# Mutating a nanobody against a sigma-70 region 2 domain

The starting design is a 122-residue nanobody (VHH) that sits against a helical surface of an RNA polymerase sigma-70 region 2 domain-containing protein from unclassified Gammaproteobacteria. All structures and outcomes here are computed, and none comes from a lab measurement.

Target: MQKQYQQAITQYRQRVFSFANYSLRAREDAEDITQDVFIKLWQNWQRLDHSKLNAWLMRVAHNAVVR

Starting nanobody: QVQLVESGGGSVQPGGSLRLSCVVSGYSITNLASGWFRQVPGKGLEWVSGINGKSGRAYYADSVKGRFTISQDNAKNTVYLQMNSLKPEDTAMYYCAAIDVLNFRTPAYKYWGKGTQVTVSS

Backbone model:
């Protein structure tokens, strides 16, 4: 559980950051969004289908940047 | 190195309040995603609340929304959990946790405190 969460962050955090940074052209805002995305992963960890984490994470990141 | 030390636990009657503190050393909380988890013996860990160290934006489990408030004091490098309207089901060991999401050169590492007990009973 805790180990799986840390592994998910290690695996996906750069992809989330790169998407946000490309979209916003602002490193500090992209860092902020990346942190929020992974806190939302904490919030939703038990209800999520962990085989589909990439799609879920990128959807959350997309929604955060279009706000 | 990085250490998280919780305090503020104790025994209260239903409807009471407690404030938990998590003093962080060895790393700035502004660079962390921090939060609180709780565990009742014989059950798994439950995520309670999280805070974005950069923006201060707070998130809550549905079971505590409206009753608990997470916050941080950057000058003291401390994360807080204000717990109001406490119920017997809030009885648990409460753990402060933090994770360095943005350090891409190393595997993500989650830091944990040793926990502080909260007991809500008549």
């Amino acid at each position: 559980m805790q180990k799986q969460y840390q592994q998910a962050i290690t695996q996906y955090r750069q992809r989330v950051f790169s998407f946000a940074n490309y979209s916003l052209r602002a490193r500090e805002d992209a860092e902020d969004i990346t942190q929020d995305v992974f806190i939302k992963l904490w919030q939703n960890w038990q209800r999520l289908d962990h085989s589909k984490l990439n799609a879920w994470l990128m959807r959350v990141a997309h929604n955060a940047v279009v706000r | 190195q990085v250490q998280l030390v919780e305090s503020g636990g104790g025994s209260v009657q239903p409807g009471g309040s407690l404030r938990l503190s998590c003093v962080v050393s060895g790393y700035s909380i502004t660079n962390l995603a921090s939060g609180w988890f709780r565990q009742v013996p014989g059950k798994g860990l439950e995520w309670v609340s999280g805070i974005n160290g950069k923006s201060g934006r707070a998130y809550y489990a549905d079971s505590v929304k409206g009753r608990f408030t997470i916050s941080q004091d950057n000058a003291k490098n401390t994360v807080y959990l204000q717990m109001n309207s406490l119920k017997p089901e809030d009885t648990a060991m409460y753990y402060c946790a933090a994770i360095d999401v943005l350090n891409f050169r190393t595997p993500a590492y989650k830091y944990w405190g040793k926990g502080t007990q909260v007991t809500v009973s008549s």

Numbering runs sequentially along each chain, with no antibody scheme. The binder's CDR2 faces the target's acidic Glu28, Asp32 and Asp36. CDR3 stretches from the target's Gln6 and Ile9 to its Phe17, with backbone hydrogen bonds converging on target Arg13. The binder's framework residues Phe37 and Trp47 rest against target Trp42. Every mutation is in the binder, and each mutant is built on and compared with the current lead, initially this design.

## Mutant 1

With lysine 54 to arginine and lysine 110 to histidine, the binder is predicted to engage the target about as strongly as the current lead. Position 54 trades contact with target Glu28 for a salt bridge to Glu31. His110 keeps the lysine's contacts, while touching target Tyr5 and hydrogen bonding to Trp42. The additions bring no clear gain, so the lead stays.

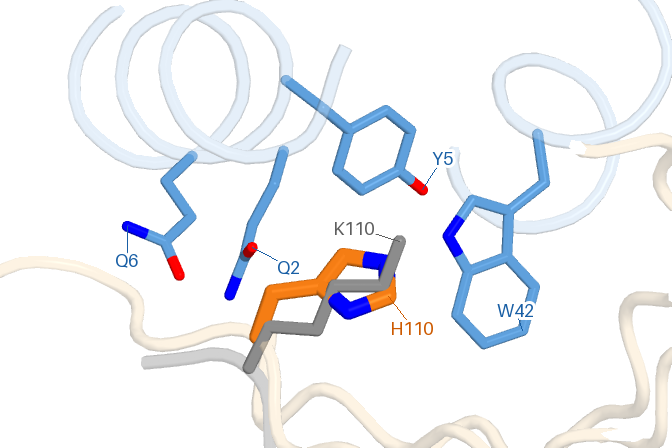
Lysine 110 to histidine near target Gln2, Tyr5, Gln6 and Trp42, with the old side chain gray, the new one orange and target residues blue. Only one of the repeated predictions is pictured each time, with dashes for its possible hydrogen bonds; some don't hold up in repeat predictions, and the text doesn't count them.

## Mutant 2

Combining leucine 32 to glutamine, serine 34 to alanine, isoleucine 51 to valine and asparagine 52 to tyrosine is predicted to be highly detrimental to binding. No reliable placement emerges for this mutant. Binder Asn52 hydrogen bonds to target Asp32 and Asp36, whereas the other positions only graze the target, so the bulky tyrosine is a plausible but unproven culprit.

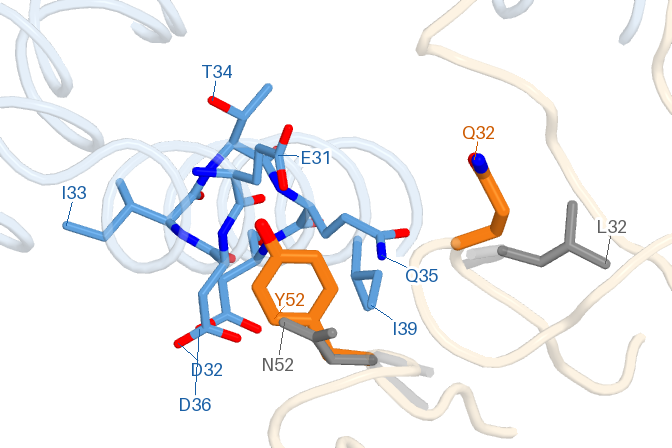
Asparagine 52 to tyrosine and leucine 32 to glutamine, overlaid on the earlier design's pose near target Asp32, Gln35 and Asp36.

## Mutant 3

For lysine 54 to arginine with valine 101 to aspartate, the computed verdict is strongly destabilizing. Binder Val101 nestles against target Ile9 and Phe38 and makes a backbone hydrogen bond to Arg13; aspartate gives all that up. Since Arg54 was tolerated in mutant 1, the likely problem is a charge at a hydrophobic spot.

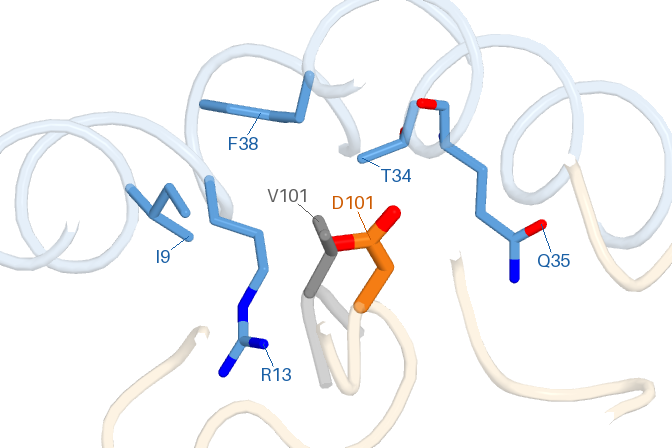
Valine 101 to aspartate among target Ile9, Arg13, Gln35 and Phe38.

## Mutant 4

With valine 101 to methionine and phenylalanine 104 to serine, predicted binding goes down. Met101 preserves the hydrophobic contacts but loses the backbone bond to target Arg13. Binder Phe104 lies across target Arg13, Gln14 and Phe17, a surface serine is too small to cover. Either loss could matter.

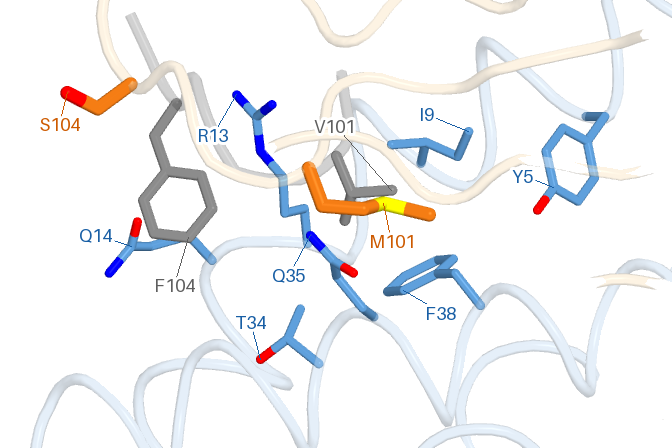
Valine 101 to methionine and phenylalanine 104 to serine near target Ile9, Arg13, Gln14 and Phe38.

## Mutant 5

As for arginine 57 to lysine with tyrosine 59 to isoleucine, modelled binding suffers. Both original side chains engage target Asp36, the arginine by a salt bridge and the tyrosine by a hydrogen bond. Neither replacement does, and Lys57 ends up near the like charge of the target's Arg67. Ile59 offers only packing, against target Ile39 and Gln43.

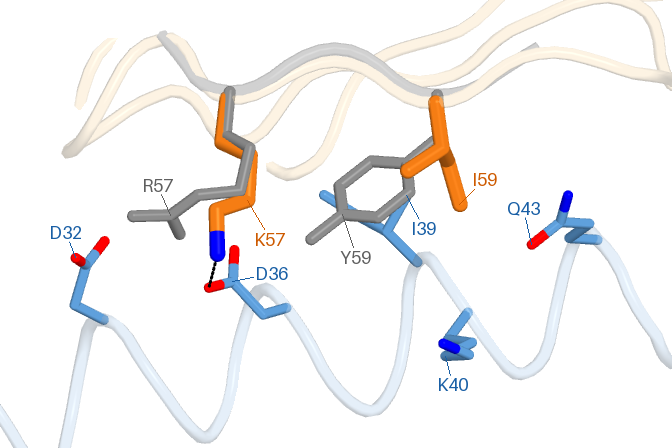
Tyrosine 59 to isoleucine and arginine 57 to lysine near target Asp36, Ile39, Lys40 and Gln43.

## Mutant 6

The mutant with asparagine 103 to aspartate and tyrosine 109 to phenylalanine is expected to engage the target less strongly than the current lead. The mutated positions don't explain why, since their contacts are unchanged. Elsewhere, binder Val101 and Lys110 lose backbone bonds to target Arg13 and Gln6, respectively, suggesting a small shift in CDR3.

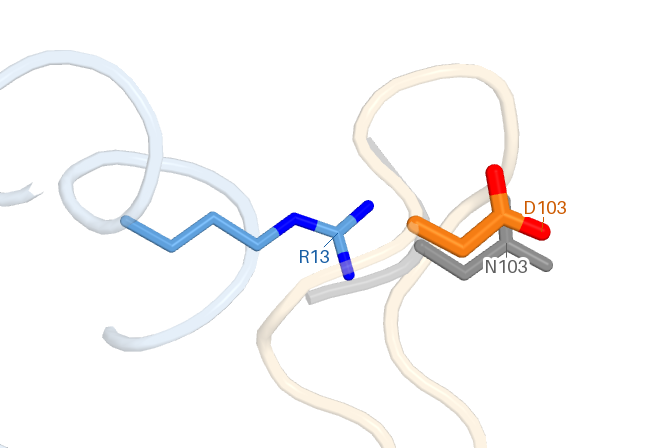
Asparagine 103 to aspartate beside target Arg13.

## Mutant 7

Pairing tyrosine 59 to methionine with phenylalanine 104 to leucine is predicted to be detrimental to binding. Both replacements touch the same target residues as before, but methionine has no hydroxyl to bond with target Asp36. That loss, or leucine being a poorer match than a flat ring for target Arg13 and Phe17, may account for the drop.

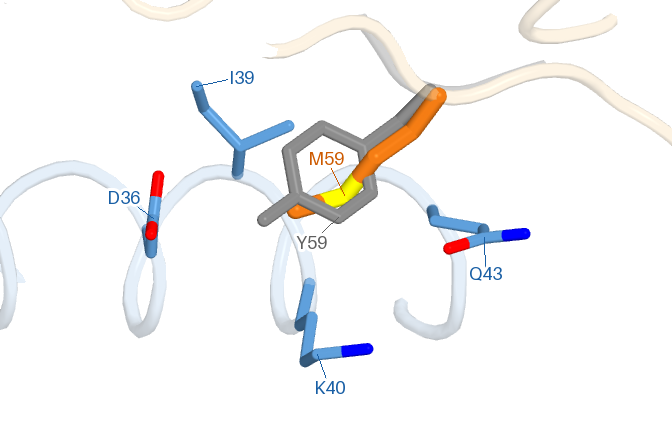
Tyrosine 59 to methionine against target Asp36, Ile39, Lys40 and Gln43.

## Mutant 8

Glycine 53 to serine with leucine 102 to alanine comes out roughly neutral for predicted binding. Of leucine's contacts with target Glu31, Thr34 and Gln35, alanine retains only Glu31. Meanwhile Ser53 hydrogen bonds to target Gln35, and binder Val101 picks up Thr34 and Gln35, perhaps compensating. The lead is unchanged.

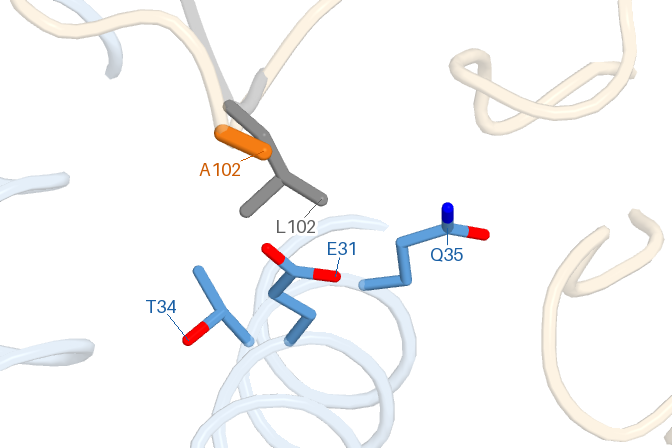
Leucine 102 to alanine near target Glu31, Thr34 and Gln35.

## Mutant 9

Given asparagine 52 to serine and leucine 102 to phenylalanine, computed binding falls. The shorter serine bonds to target Asp32 and Gln35 but misses Asp36 and the Asp32 backbone. Phe102 drops target Thr34, and neighboring Val101 loses target Ile9 and Arg13. New backbone bonds to target Gln35 apparently don't make up the difference.

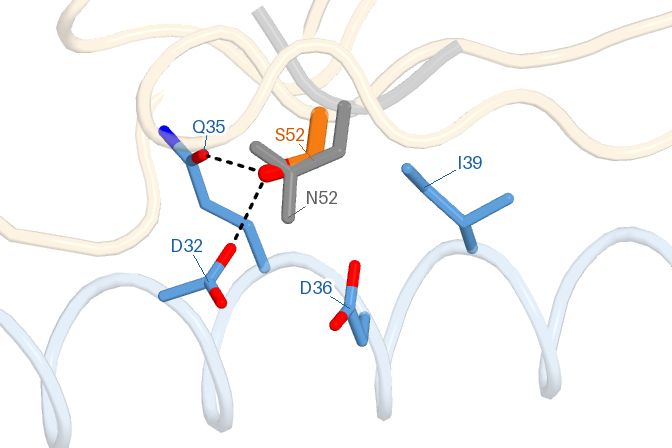
Asparagine 52 to serine near target Asp32, Gln35 and Asp36.

## Mutant 10

In the case of leucine 32 to phenylalanine with phenylalanine 104 to tyrosine, predicted binding suffers. Position 32 remains peripheral. Tyr104 still meets target Arg13 and Gln14 but leaves Phe17, and binder Val101 loses its Arg13 bond. The added hydroxyl may keep the ring from seating as before.

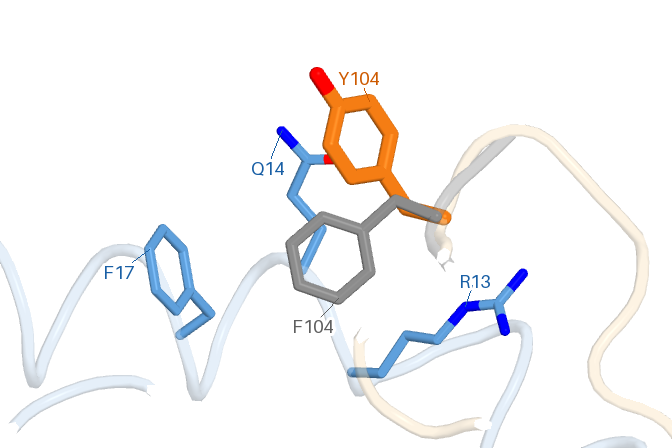
Phenylalanine 104 to tyrosine beside target Arg13, Gln14 and Phe17.

## Mutant 11

Carrying glycine 53 to aspartate, leucine 102 to glutamine, asparagine 103 to arginine and proline 107 to valine, the binder is predicted to engage the target far less strongly than the current lead. Gln102 gains hydrogen bonds, Val107 reaches target Gln6, and Asp53 finds no lasting partner. However, binder positions 100, 103 and 106 lose their backbone bonds to target Arg13. Charge repulsion from Arg103, or a loop loosened by losing proline, could be responsible.

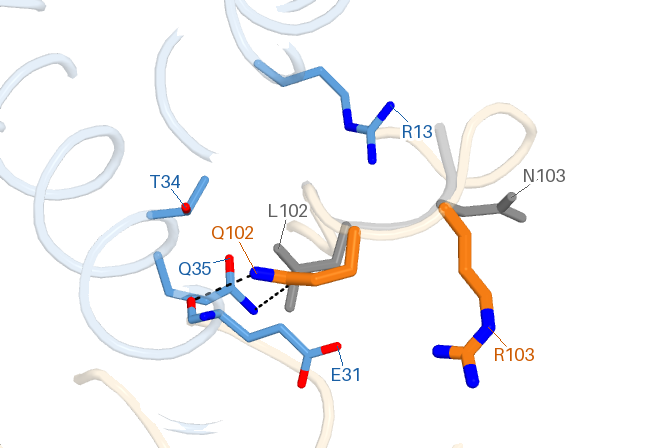
Leucine 102 to glutamine and asparagine 103 to arginine near target Arg13, Glu31 and Gln35.

## Mutant 12

Alanine 97 to isoleucine together with isoleucine 99 to tyrosine is predicted to be beneficial for binding. Ile97 reaches target Trp42, which alanine only brushes. Tyr99 keeps the contacts with target Tyr5, Ile9 and Trp42 and adds Gln6. The larger side chains probably fill this aromatic-lined patch better, although binder Lys110 loses its hold there. This mutant becomes the current lead.

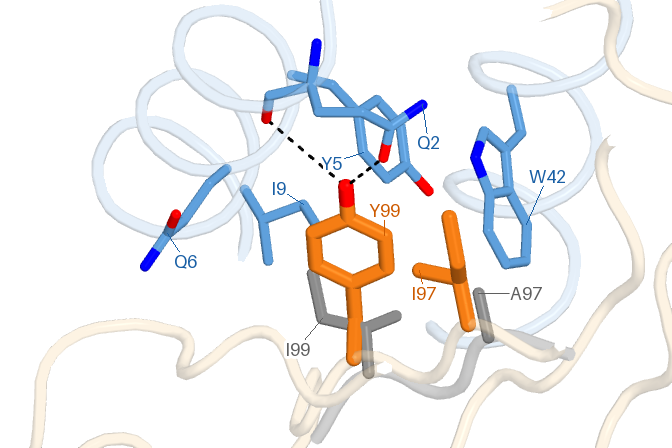
Isoleucine 99 to tyrosine and alanine 97 to isoleucine among target Tyr5, Gln6, Ile9 and Trp42.

## Mutant 13

For glycine 35 to histidine, lysine 54 to arginine, tyrosine 109 to lysine and lysine 110 to histidine, the computed verdict is stabilizing. His35 puts a ring against target Ile39 and Trp42, where glycine has no side chain to offer. Arg54 forms salt bridges with target Glu31 and Asp32, where the lead's lysine pairs with Glu28 and Glu31, and also bonds to the Glu28 backbone. His110 hydrogen bonds to target Gln6, while Lys109 stays peripheral.

Arg54 and His110 were neutral together in mutant 1, so the gain may come from the other mutations or the new background. All four carry forward in the new lead.

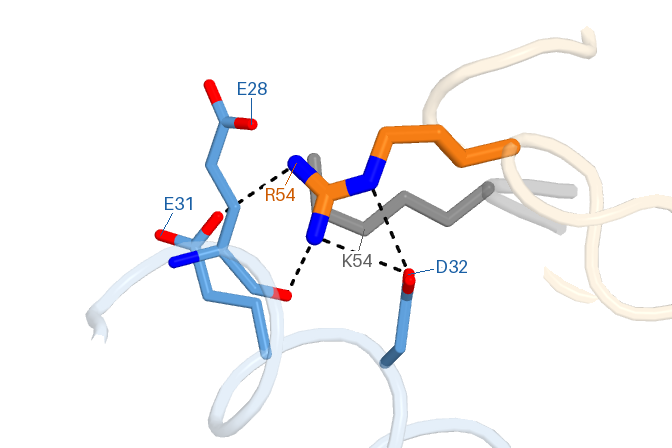
Lysine 54 to arginine facing target Glu28, Glu31 and Asp32.

## Mutant 14

With asparagine 52 to serine and proline 107 to aspartate, predicted binding drops sharply. Ser52 bonds only to target Gln35, abandoning Asp36 and the Asp32 backbone, as it also did in mutant 9. Asp107 gains contact with target Thr10, but losing proline's rigidity may add to the cost.

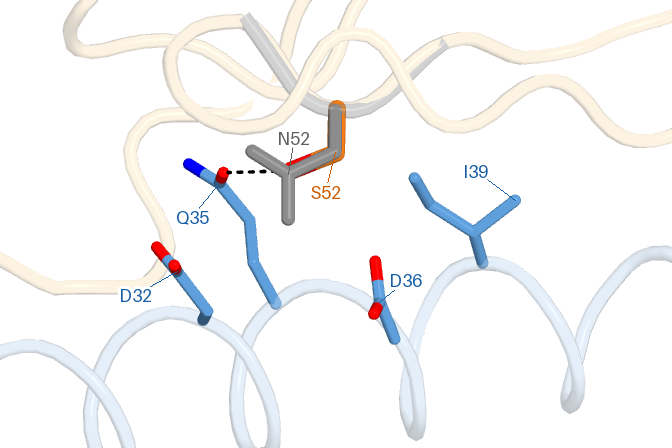
Asparagine 52 to serine beside target Asp32, Gln35, Asp36 and Ile39.

## Mutant 15

When it comes to leucine 32 to histidine with threonine 106 to serine, modelled binding improves. The contacts offer little explanation: His32 hardly meets target Gln35, and Ser106 keeps threonine's backbone bond to target Arg13. The effect may be indirect, as binder Asn31 gains a backbone bond to target Gln35, though Val101 loses Phe38. Both mutations join the current lead.

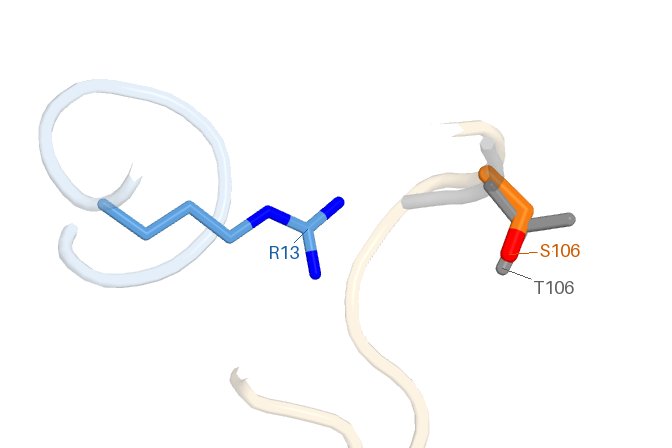
Threonine 106 to serine next to target Arg13.

## Mutant 16

The mutant with isoleucine 51 to threonine and tyrosine 99 to leucine is expected to engage the target much less strongly than the current lead. Position 51 is marginal either way. In this lead, Tyr99 hydrogen bonds to target Gln2 and Trp42 and fits against Tyr5, Gln6, Ile9 and Trp42. Leucine, shorter and without a hydroxyl, keeps only Tyr5 and Ile9, which likely explains much of the drop.

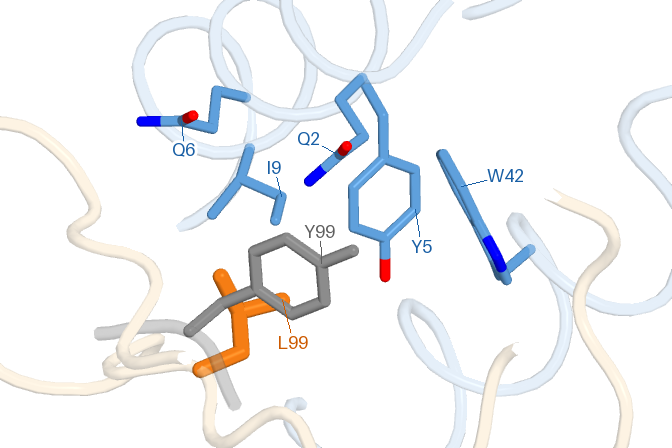
Tyrosine 99 to leucine among target Gln2, Tyr5, Gln6, Ile9 and Trp42.

## Mutant 17

Applying isoleucine 97 to valine, tyrosine 99 to arginine, leucine 102 to tyrosine and asparagine 103 to aspartate is predicted to be very detrimental to binding. Arg99 hydrogen bonds to target Tyr5 but loses Gln2, Gln6 and Trp42, so length seems no substitute for the ring. Val97 makes no stable contact, Tyr102 trades target Thr34 for a bond to Gln35, and Asp103 keeps its backbone bond to target Arg13. The blame may be shared.

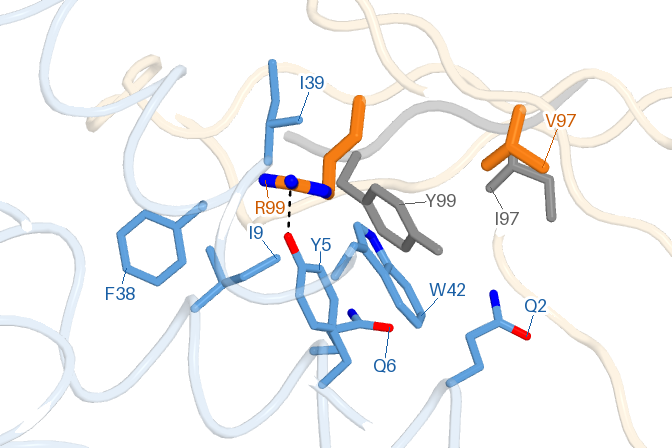
Tyrosine 99 to arginine and isoleucine 97 to valine near target Tyr5, Ile9 and Trp42.

## Mutant 18

Tyrosine 99 to glycine with proline 107 to valine is computed to be strongly destabilizing for binding. Glycine forfeits all of the tyrosine's contacts, and binder Ala108 loses its backbone bond to target Gln6. Val107 touches the target as lightly as proline does, so the emptied site is the more obvious cause, though loop flexibility may contribute.

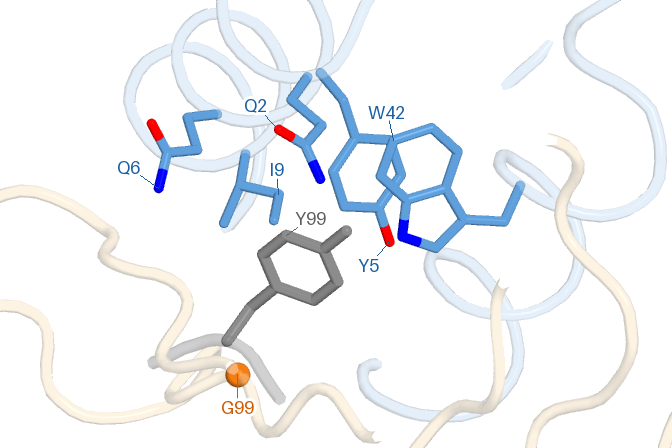
Tyrosine 99 to glycine near target Gln2, Tyr5, Gln6, Ile9 and Trp42.

## Mutant 19

With histidine 35 to tyrosine and tyrosine 59 to arginine, predicted binding goes down steeply. Position 35 stays against target Ile39. Arg59 makes attractive-looking salt bridges to target Asp32 and Asp36, but leaves Lys40 and Gln43, while binder Ala33 loses target Ile39. Charge pairing may not replace the ring's fit, or the larger Tyr35 may crowd the interface.

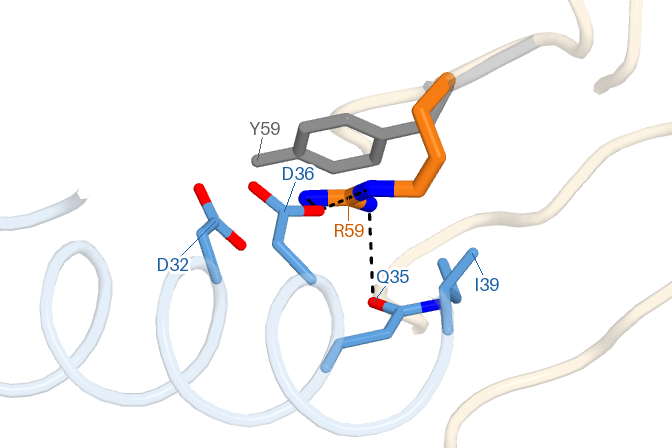
Tyrosine 59 to arginine near target Asp32, Gln35, Asp36 and Ile39, with the old binder overlaid on the new pose.

## What this target wants

The best design is mutant 15, which accumulates the mutations of mutants 12, 13 and 15. Its modelled interface is confident, and it is predicted to bind far better than the starting design.

Final nanobody: QVQLVESGGGSVQPGGSLRLSCVVSGYSITNHASHWFRQVPGKGLEWVSGINGRSGRAYYADSVKGRFTISQDNAKNTVYLQMNSLKPEDTAMYYCIAYDVLNFRSPAKHYWGKGTQVTVSS

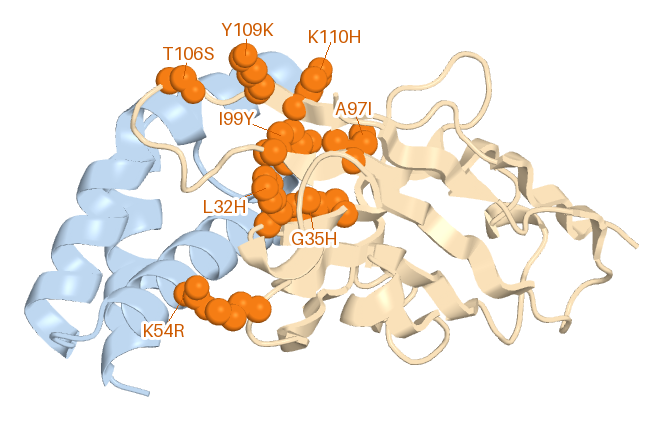
The whole final complex, with the target pale blue, the binder pale orange and the side chains that differ from the start as orange spheres.

Because mutations always came in groups, preferences at single positions are inferences. The predictions favor tyrosine at binder position 99, where the ring covers target Tyr5, Ile9 and Trp42 and the side chain can also hydrogen bond. They favor a compact hydrophobic valine at 101 and phenylalanine at 104, in a CDR3 whose backbone stays bonded to target Arg13. Every mutant that replaces binder Pro107 fares much worse, despite its slight contact.

Opposite the acidic helix, the predictions favor binder Asn52, Arg57 and Tyr59 around target Asp36, and a positive side chain at 54 facing target Glu28, Glu31 and Asp32. His35 against target Ile39 belongs to a favorable combination, and the binder's framework Phe37 and Trp47 cover target Trp42 in both the starting and final designs.

The changes to avoid, by these predictions, are a charge at binder position 101, a non-aromatic residue at 99, and giving up Asn52, Tyr59 or Phe104, even for a replacement that adds hydrogen bonds or salt bridges.